User: The target is a DUF1292 domain-containing protein, possibly just one domain of it: MTVSIMDAAMTYTKEDGYVGKVQFSVEGHAHEYEITLHSKRGTDWGYGLFFLNESGKEEQLEQVEDELEENDELFDQLVQAAKDKLAP

The starting binder is a nanobody: EVQLVESGGGLVQPGRSLTLSCAASGFTVSGWVMTWYRQAPGKQRELVAFIFGERIGYADSVKGRFTISRDNAKNSIYLQMNSLRPEDTALYYCAARTPFVERGRERLHYWGQGTQVTVSS

A model of the two together, with the target as the first chain:
């Protein structure tokens, strides 16, 4: 699965931990996505996946969700894109 | 205990309207991704509409005719179905899933039992 990063952001607070967002497109998919990322300590990550603007096909969303669980390289790519936006 | 209870289905003539309701218990609907699905006999289940926060989406087949909404005080979501067609005949059910999942853990996803909508002359 080939993705293109469109935008990314991350913030950190002691109460909320790391909270990030990455907007991306997937080659061959009809619509773009946004992943939200959270981690208390920056080592274990939770996420949510959404259509960025308009709803696309649920089947395509489910394909991305499956990849996020099974493809470590893709997941780490998205996490790193958000981390790169975190202020020191 | 999580429960989703749909209501408002029935038999209606083409061109008429119906409002479906989904009452939730065991969680707060405003914090979850709430979805209406439908399944006609012999067909695959399809997404009709979803709502999470300010994000709302619709299947192409229902855009402009159906509206999803949320009432936080009643912990419920609704589906307003206008200009109904025979092709809208299906079992309609709501589903709830957490907006976030810890990677590697099982995603929480709950389904209602459904309410039948039949559009016929």
């Amino acid at each position: 699965m080939t993705v293109s990063i469109m935008d990314a952001a991350m913030t950190y607070t002691k109460e909320d931990g790391y909270v990030g967002k990455v907007q991306f497109s997937v080659e061959g998919h009809a619509h773009e996505y946004e992943i939200t990322l959270h981690s208390k300590r920056g080592t274990d990550w939770g996420y949510g996946l959404f259509f960025l603007n308009e709803s696309g096909k649920e089947e395509q969303l489910e394909q991305v969700e499956d990849e996020l669980e099974e493809n470590d390289e893709l997941f780490d790519q998205l996490v790193q894109a958000a981390k790169d936006k975190l202020a020191p | 205990e999580v429960q989703l209870v749909e209501s408002g289905g029935g038999l209606v003539q083409p061109g008429r309207s119906l409002t479906l309701s989904c009452a939730a218990s065991g969680f707060t609907v405003s914090g979850w991704v709430m979805t209406w699905y439908r399944q006609a006999p012999g067909k695959q289940r399809e997404l009709v509409a979803f709502i999470f926060g300010e994000r709302i989406g619709y299947a192409d087949s229902v855009k402009g005719r159906f509206t999803i909404s949320r009432d936080n005080a009643k912990n419920s979501i609704y589906l307003q179905m206008n200009s109904l067609r025979p092709e809208d005949t299906a079992l309609y059910y709501c589903a709830a899933r957490t907006p976030f999942v810890e990677r590697g853990r099982e995603r929480l996803h709950y389904w209602g039992q459904g309410t039948q909508v039949t559009v016929s002359s």

Where do they meet?

Expert: Numbering runs sequentially along each chain, without an antibody scheme. The binder's CDR3 pairs backbone to backbone with target W45 and Y47, and its arginines reach the acidic helical residues E65 and D72. CDR2 covers target F50, while framework Y37 meets target E58. Plausible as they may be, all structures and binding effects here are computed, not measured. Each design builds on the baseline, the best so far.

User: Binder R55 forms a salt bridge with target E34 and rests on F50, while binder E102 sits near the like-charged target D44. What do R55I and E102Y do?

Expert: Computed binding goes down, and neither is kept. No reliable pose emerges. Losing the salt bridge may outweigh any relief from repulsion, but the two effects cannot be separated.

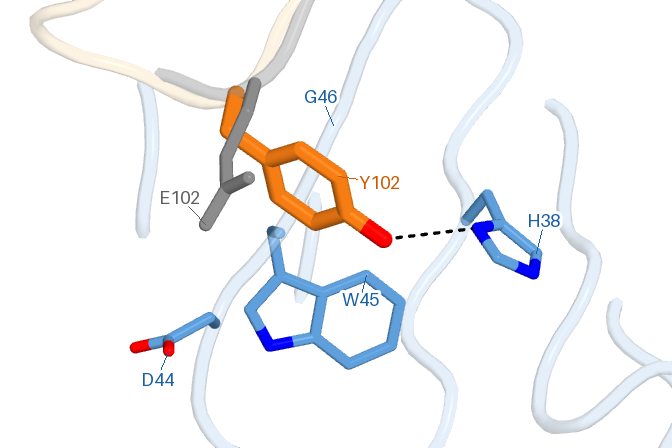
E102Y near target D44 and W45, with the old side chain gray, the new one orange and target residues blue. Each close-up shows one of several predicted models, with close polar atoms joined by dashes; some don't hold up in repeat predictions, and the text doesn't count them.

User: Binder V101 lies against target Y47, their backbones hydrogen-bonded. How about V101W with R55S?

Expert: This is expected to be a weaker binder, so the baseline stays. Its placement is uncertain; tryptophan's bulk or the missing arginine could be responsible.

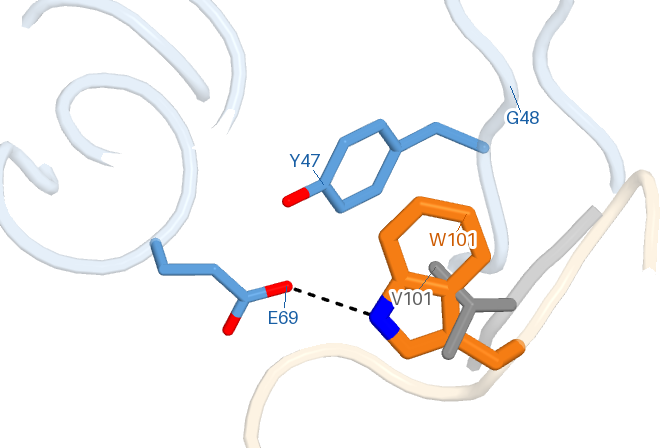
V101W beside target Y47, G48 and E69.

User: Binder R103 contacts target Y47 and F75, hydrogen-bonds to the backbones of W45, L68 and E69, and pairs with D72. What about R103G?

Expert: Predicted binding is reduced, and R103 stays. The pose is unresolved, but glycine has no side chain to bridge strand and helix, which probably matters.

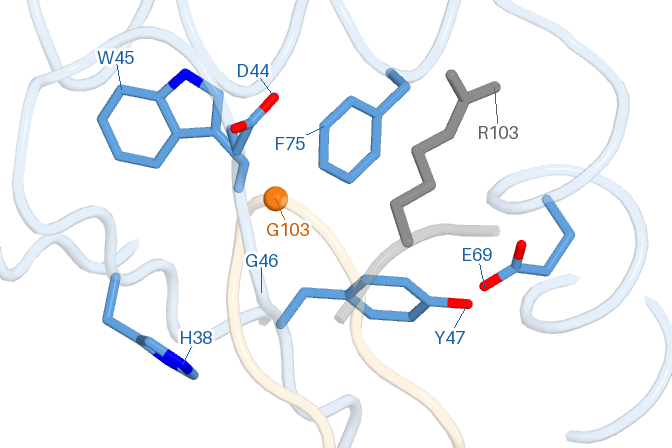
R103G laid onto the baseline's pose, near target W45, Y47, E69 and F75.

User: Binder G57 only grazes target S55. What happens with G57S?

Expert: Computed binding goes up, making this the baseline. The serine sits against target S55 and hydrogen-bonds to it, likely securing that loop. Binder D60 also gains a hydrogen bond to target H31.

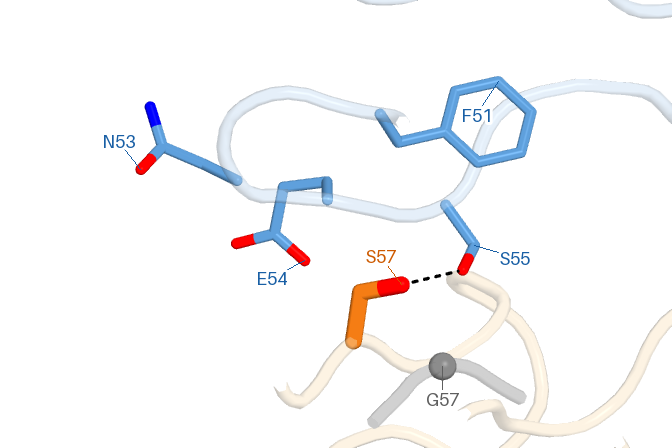
G57S beside target N53, E54 and S55.

User: And R103M, replacing the arginine between target Y47 and D72?

Expert: Predicted binding is sharply reduced, and the design is dropped. There is no dependable pose. Methionine is long but presumably cannot replace arginine's charge and hydrogen bonds.

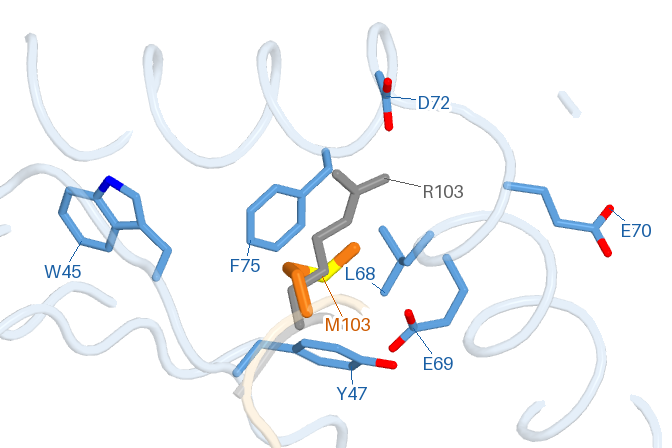
R103M among target Y47, E69, D72 and F75.

User: In this baseline, binder R97 hydrogen-bonds to the backbone of target L49. What does R97E do?

Expert: Computed binding goes down, so R97 remains. The new contacts are uncertain, but glutamate cannot donate that bond and may be repelled by target E65.

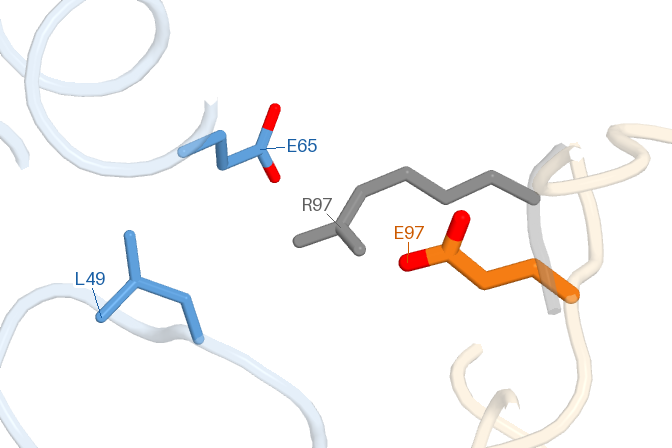
R97E near target L49 and E65.

User: Binder H109 has no lasting contact with the target. How does H109R fare?

Expert: It is expected to be a stronger binder and becomes the baseline. The arginine forms a salt bridge with target E58, although binder F100 loses contact with target G48. A longer, positive side chain seems to suit this acidic helix.

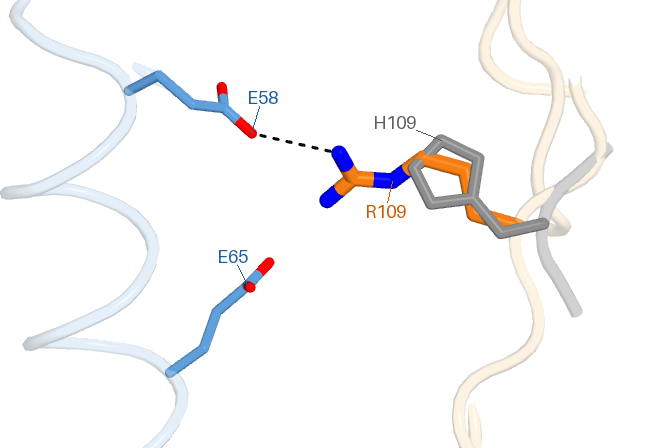
H109R near target E58 and E65.

User: Binder A59 brushes target S55. Binder R107 lies against target Y47, bonds to its backbone and pairs with E69. What about A59R with R107S?

Expert: Computed binding goes down steeply, and both are discarded. No trustworthy pose is available. Losing the E69 salt bridge is a plausible cause, though crowding from A59R could contribute.

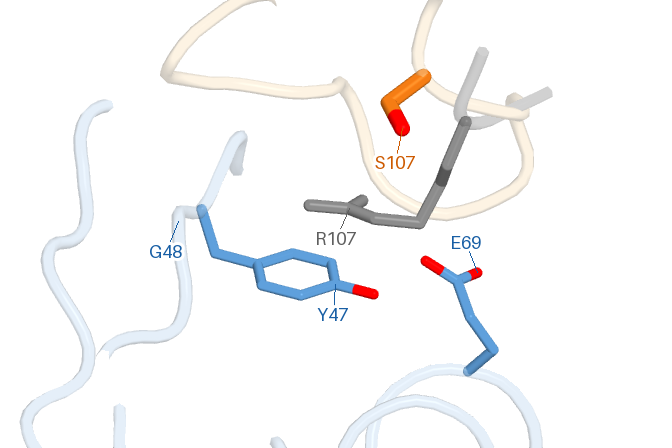
R107S near target Y47, G48 and E69.

User: Binder F52 rests on target F50, while binder R105 makes no consistent contact. What comes of F52Y with R105G?

Expert: Predicted binding is improved, and both enter the baseline. Y52 still rests on target F50, and G105 remains unengaged. The contacts do not explain the gain or assign it to either replacement.

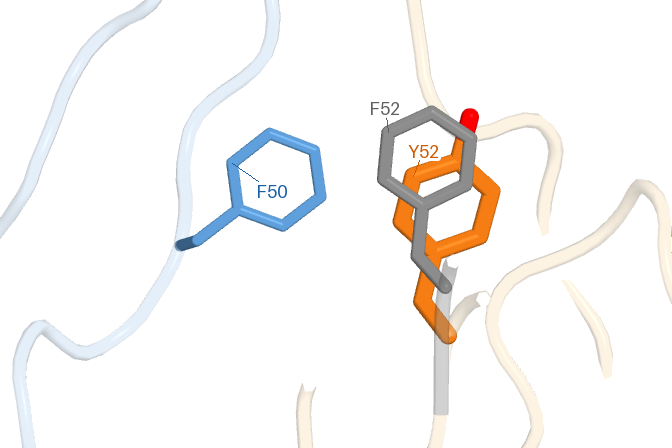
F52Y beside target F50.

User: Binder V29 has no regular partner, and E102 skims target W45, G46 and E69. What about V29I with E102L?

Expert: Predicted binding is essentially unchanged, so neither is kept. I29 finds no partner, L102 leans on target D44, and binder R107 gains a salt bridge to target E65. Extra contacts evidently need not bring a net gain.

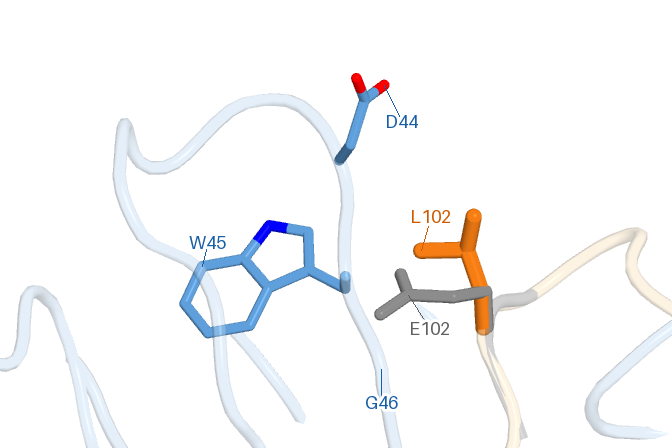
E102L beside target D44, W45 and G46.

User: Binder W32 lacks a stable contact, and P99 lightly touches the target strand from Y47 to F50. What do W32F and P99G do?

Expert: Computed binding goes up, and both are carried forward. F32 remains unengaged and G99 only skims the strand. Elsewhere, binder V33 meets target F50, S57 bonds to the target N53 backbone, and R97 pairs with target E65. Binder R45, S57 and D60 lose contacts with target E62, E54 and H31, respectively. The loops may settle differently, but neither replacement can be credited alone.

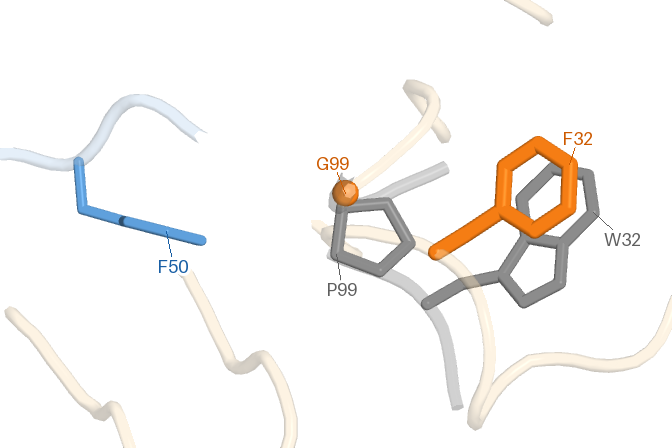
P99G and W32F with target F50.

User: Binder A59 still just brushes target S55. And A59N?

Expert: Computed binding holds about level, so A59 stays. Asparagine makes the same glancing contact, apparently adding nothing useful.

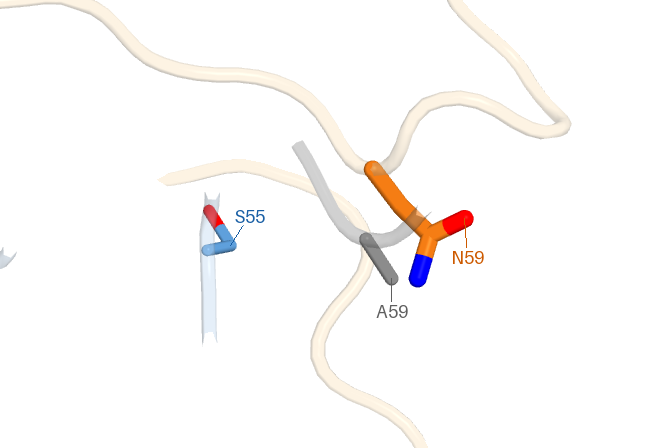
A59N near target S55.

User: What about R103I, where arginine still links target Y47 to L68, E69 and D72?

Expert: A weaker binder is expected, and the baseline stands. Isoleucine keeps the backbone bond to target W45 and packing against Y47, E69 and F75, but loses the D72 salt bridge and the bonds to the L68 and E69 backbones. Binder R97 gains a salt bridge to target E58. Together with glycine and methionine, this suggests the position needs arginine's polar tip as well as its bulk.

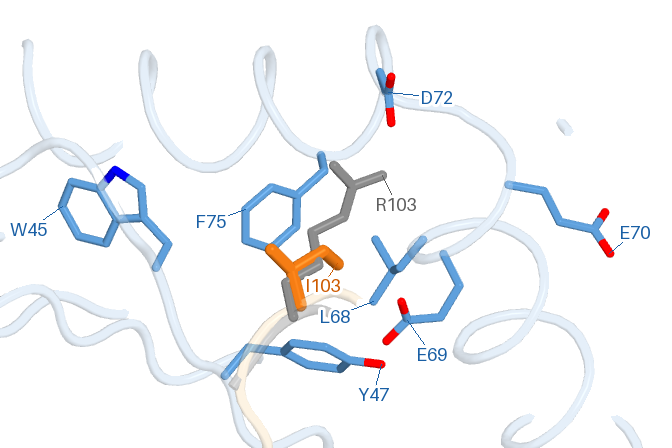
R103I among target Y47, E69, D72 and F75.

User: Binder E102 still skims target W45, G46 and E69. What does E102L do alone?

Expert: Predicted binding is about the same, and E102 remains. Leucine grazes the same residues, so charge here seems to matter little.

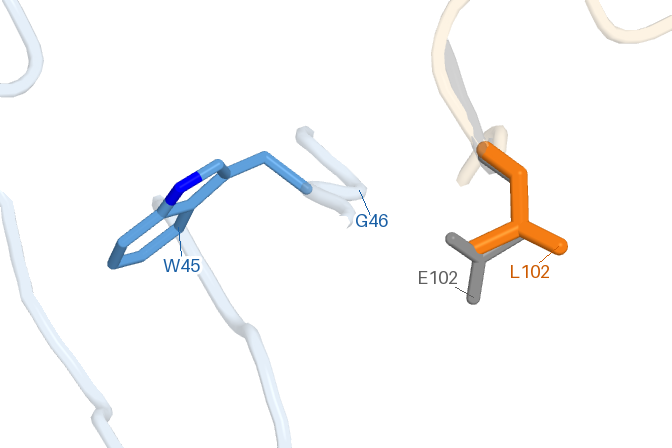
E102L near target W45 and G46.

User: Binder G99 lightly touches target Y47, G48 and F50, while F100 nestles against target H38, G46 and Y47. How about G99H with F100Y?

Expert: Predicted binding is greatly reduced, so both are dropped. H99 keeps the light contacts, but Y100 loses target H38. Binder R109 loses its salt bridge to target E58, while binder R45 and D60 regain target E62 and H31. Added bulk at either position may shift the loop.

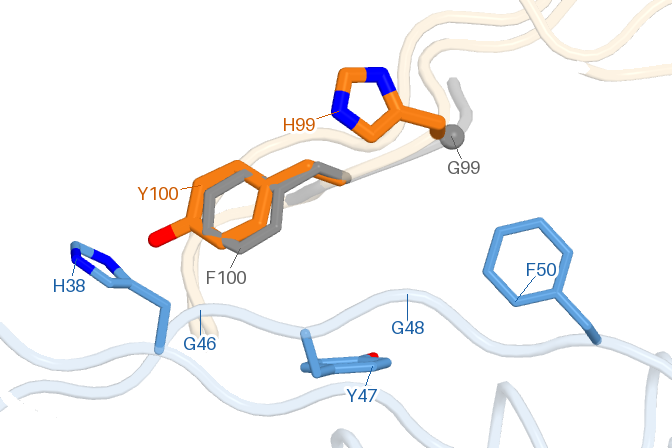
F100Y and G99H near target H38, Y47 and F50.

User: Binder S57 hydrogen-bonds to target S55 and to the backbones of N53 and S55. What happens with S57N?

Expert: Computed binding barely moves, and serine stays. Asparagine keeps only the bond to target N53, suggesting that either small polar residue can serve.

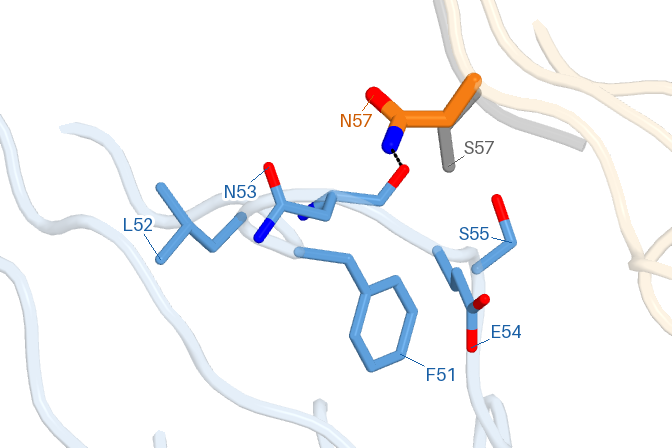
S57N beside target N53, E54 and S55.

User: Binder Y58 pairs its backbone with that of target S55. What about Y58H?

Expert: Predicted binding is effectively unchanged, so Y58 is retained. Histidine makes no persistent contact, and binder S57 loses its bond to target N53. These particular bonds appear dispensable.

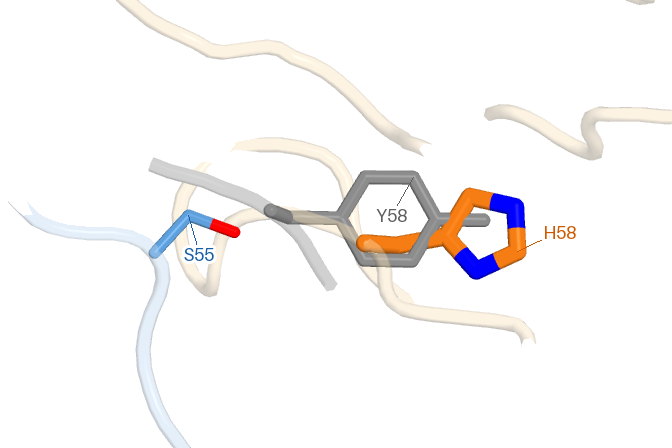
Y58H near target S55.

User: Which design is best overall?

Expert: The one carrying W32F, F52Y, G57S, P99G, R105G and H109R. It is expected to be a much stronger binder than the start, with moderate confidence in the modelled interface.

Its sequence is: EVQLVESGGGLVQPGRSLTLSCAASGFTVSGFVMTWYRQAPGKQRELVAFIYGERISYADSVKGRFTISRDNAKNSIYLQMNSLRPEDTALYYCAARTGFVERGGERLRYWGQGTQVTVSS

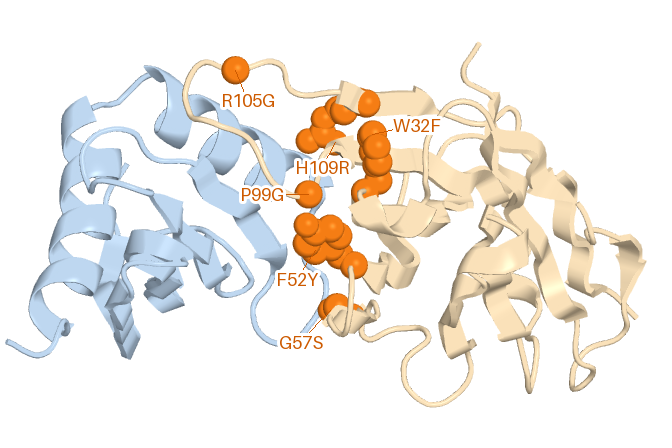
The final complex, with the target pale blue, the binder pale orange and side chains that differ from the start as orange spheres.

User: What does this target want from a binder?

Expert: The predictions favor arginines facing the target's acidic helices: binder R103 at D72, R97 at E65, R109 at E58 and E65, and probably R107 at D66 and E69. Along the target's strands, the favored design uses hydrophobic side chains, with binder F100 and V101 on target Y47, and binder V33, F50 and Y52 around target F50. Binder R55 adds a salt bridge to target E34, and a small polar residue at binder position 57 suits the neighboring target loop.

The predictions argue against removing the charge at binder 103 or reversing it at 97. Less certainly, since the replacements come in pairs, they disfavor losing R55 or R107 and enlarging binder positions 99 to 101. Y58H, A59N and E102L are tolerated, with no predicted benefit.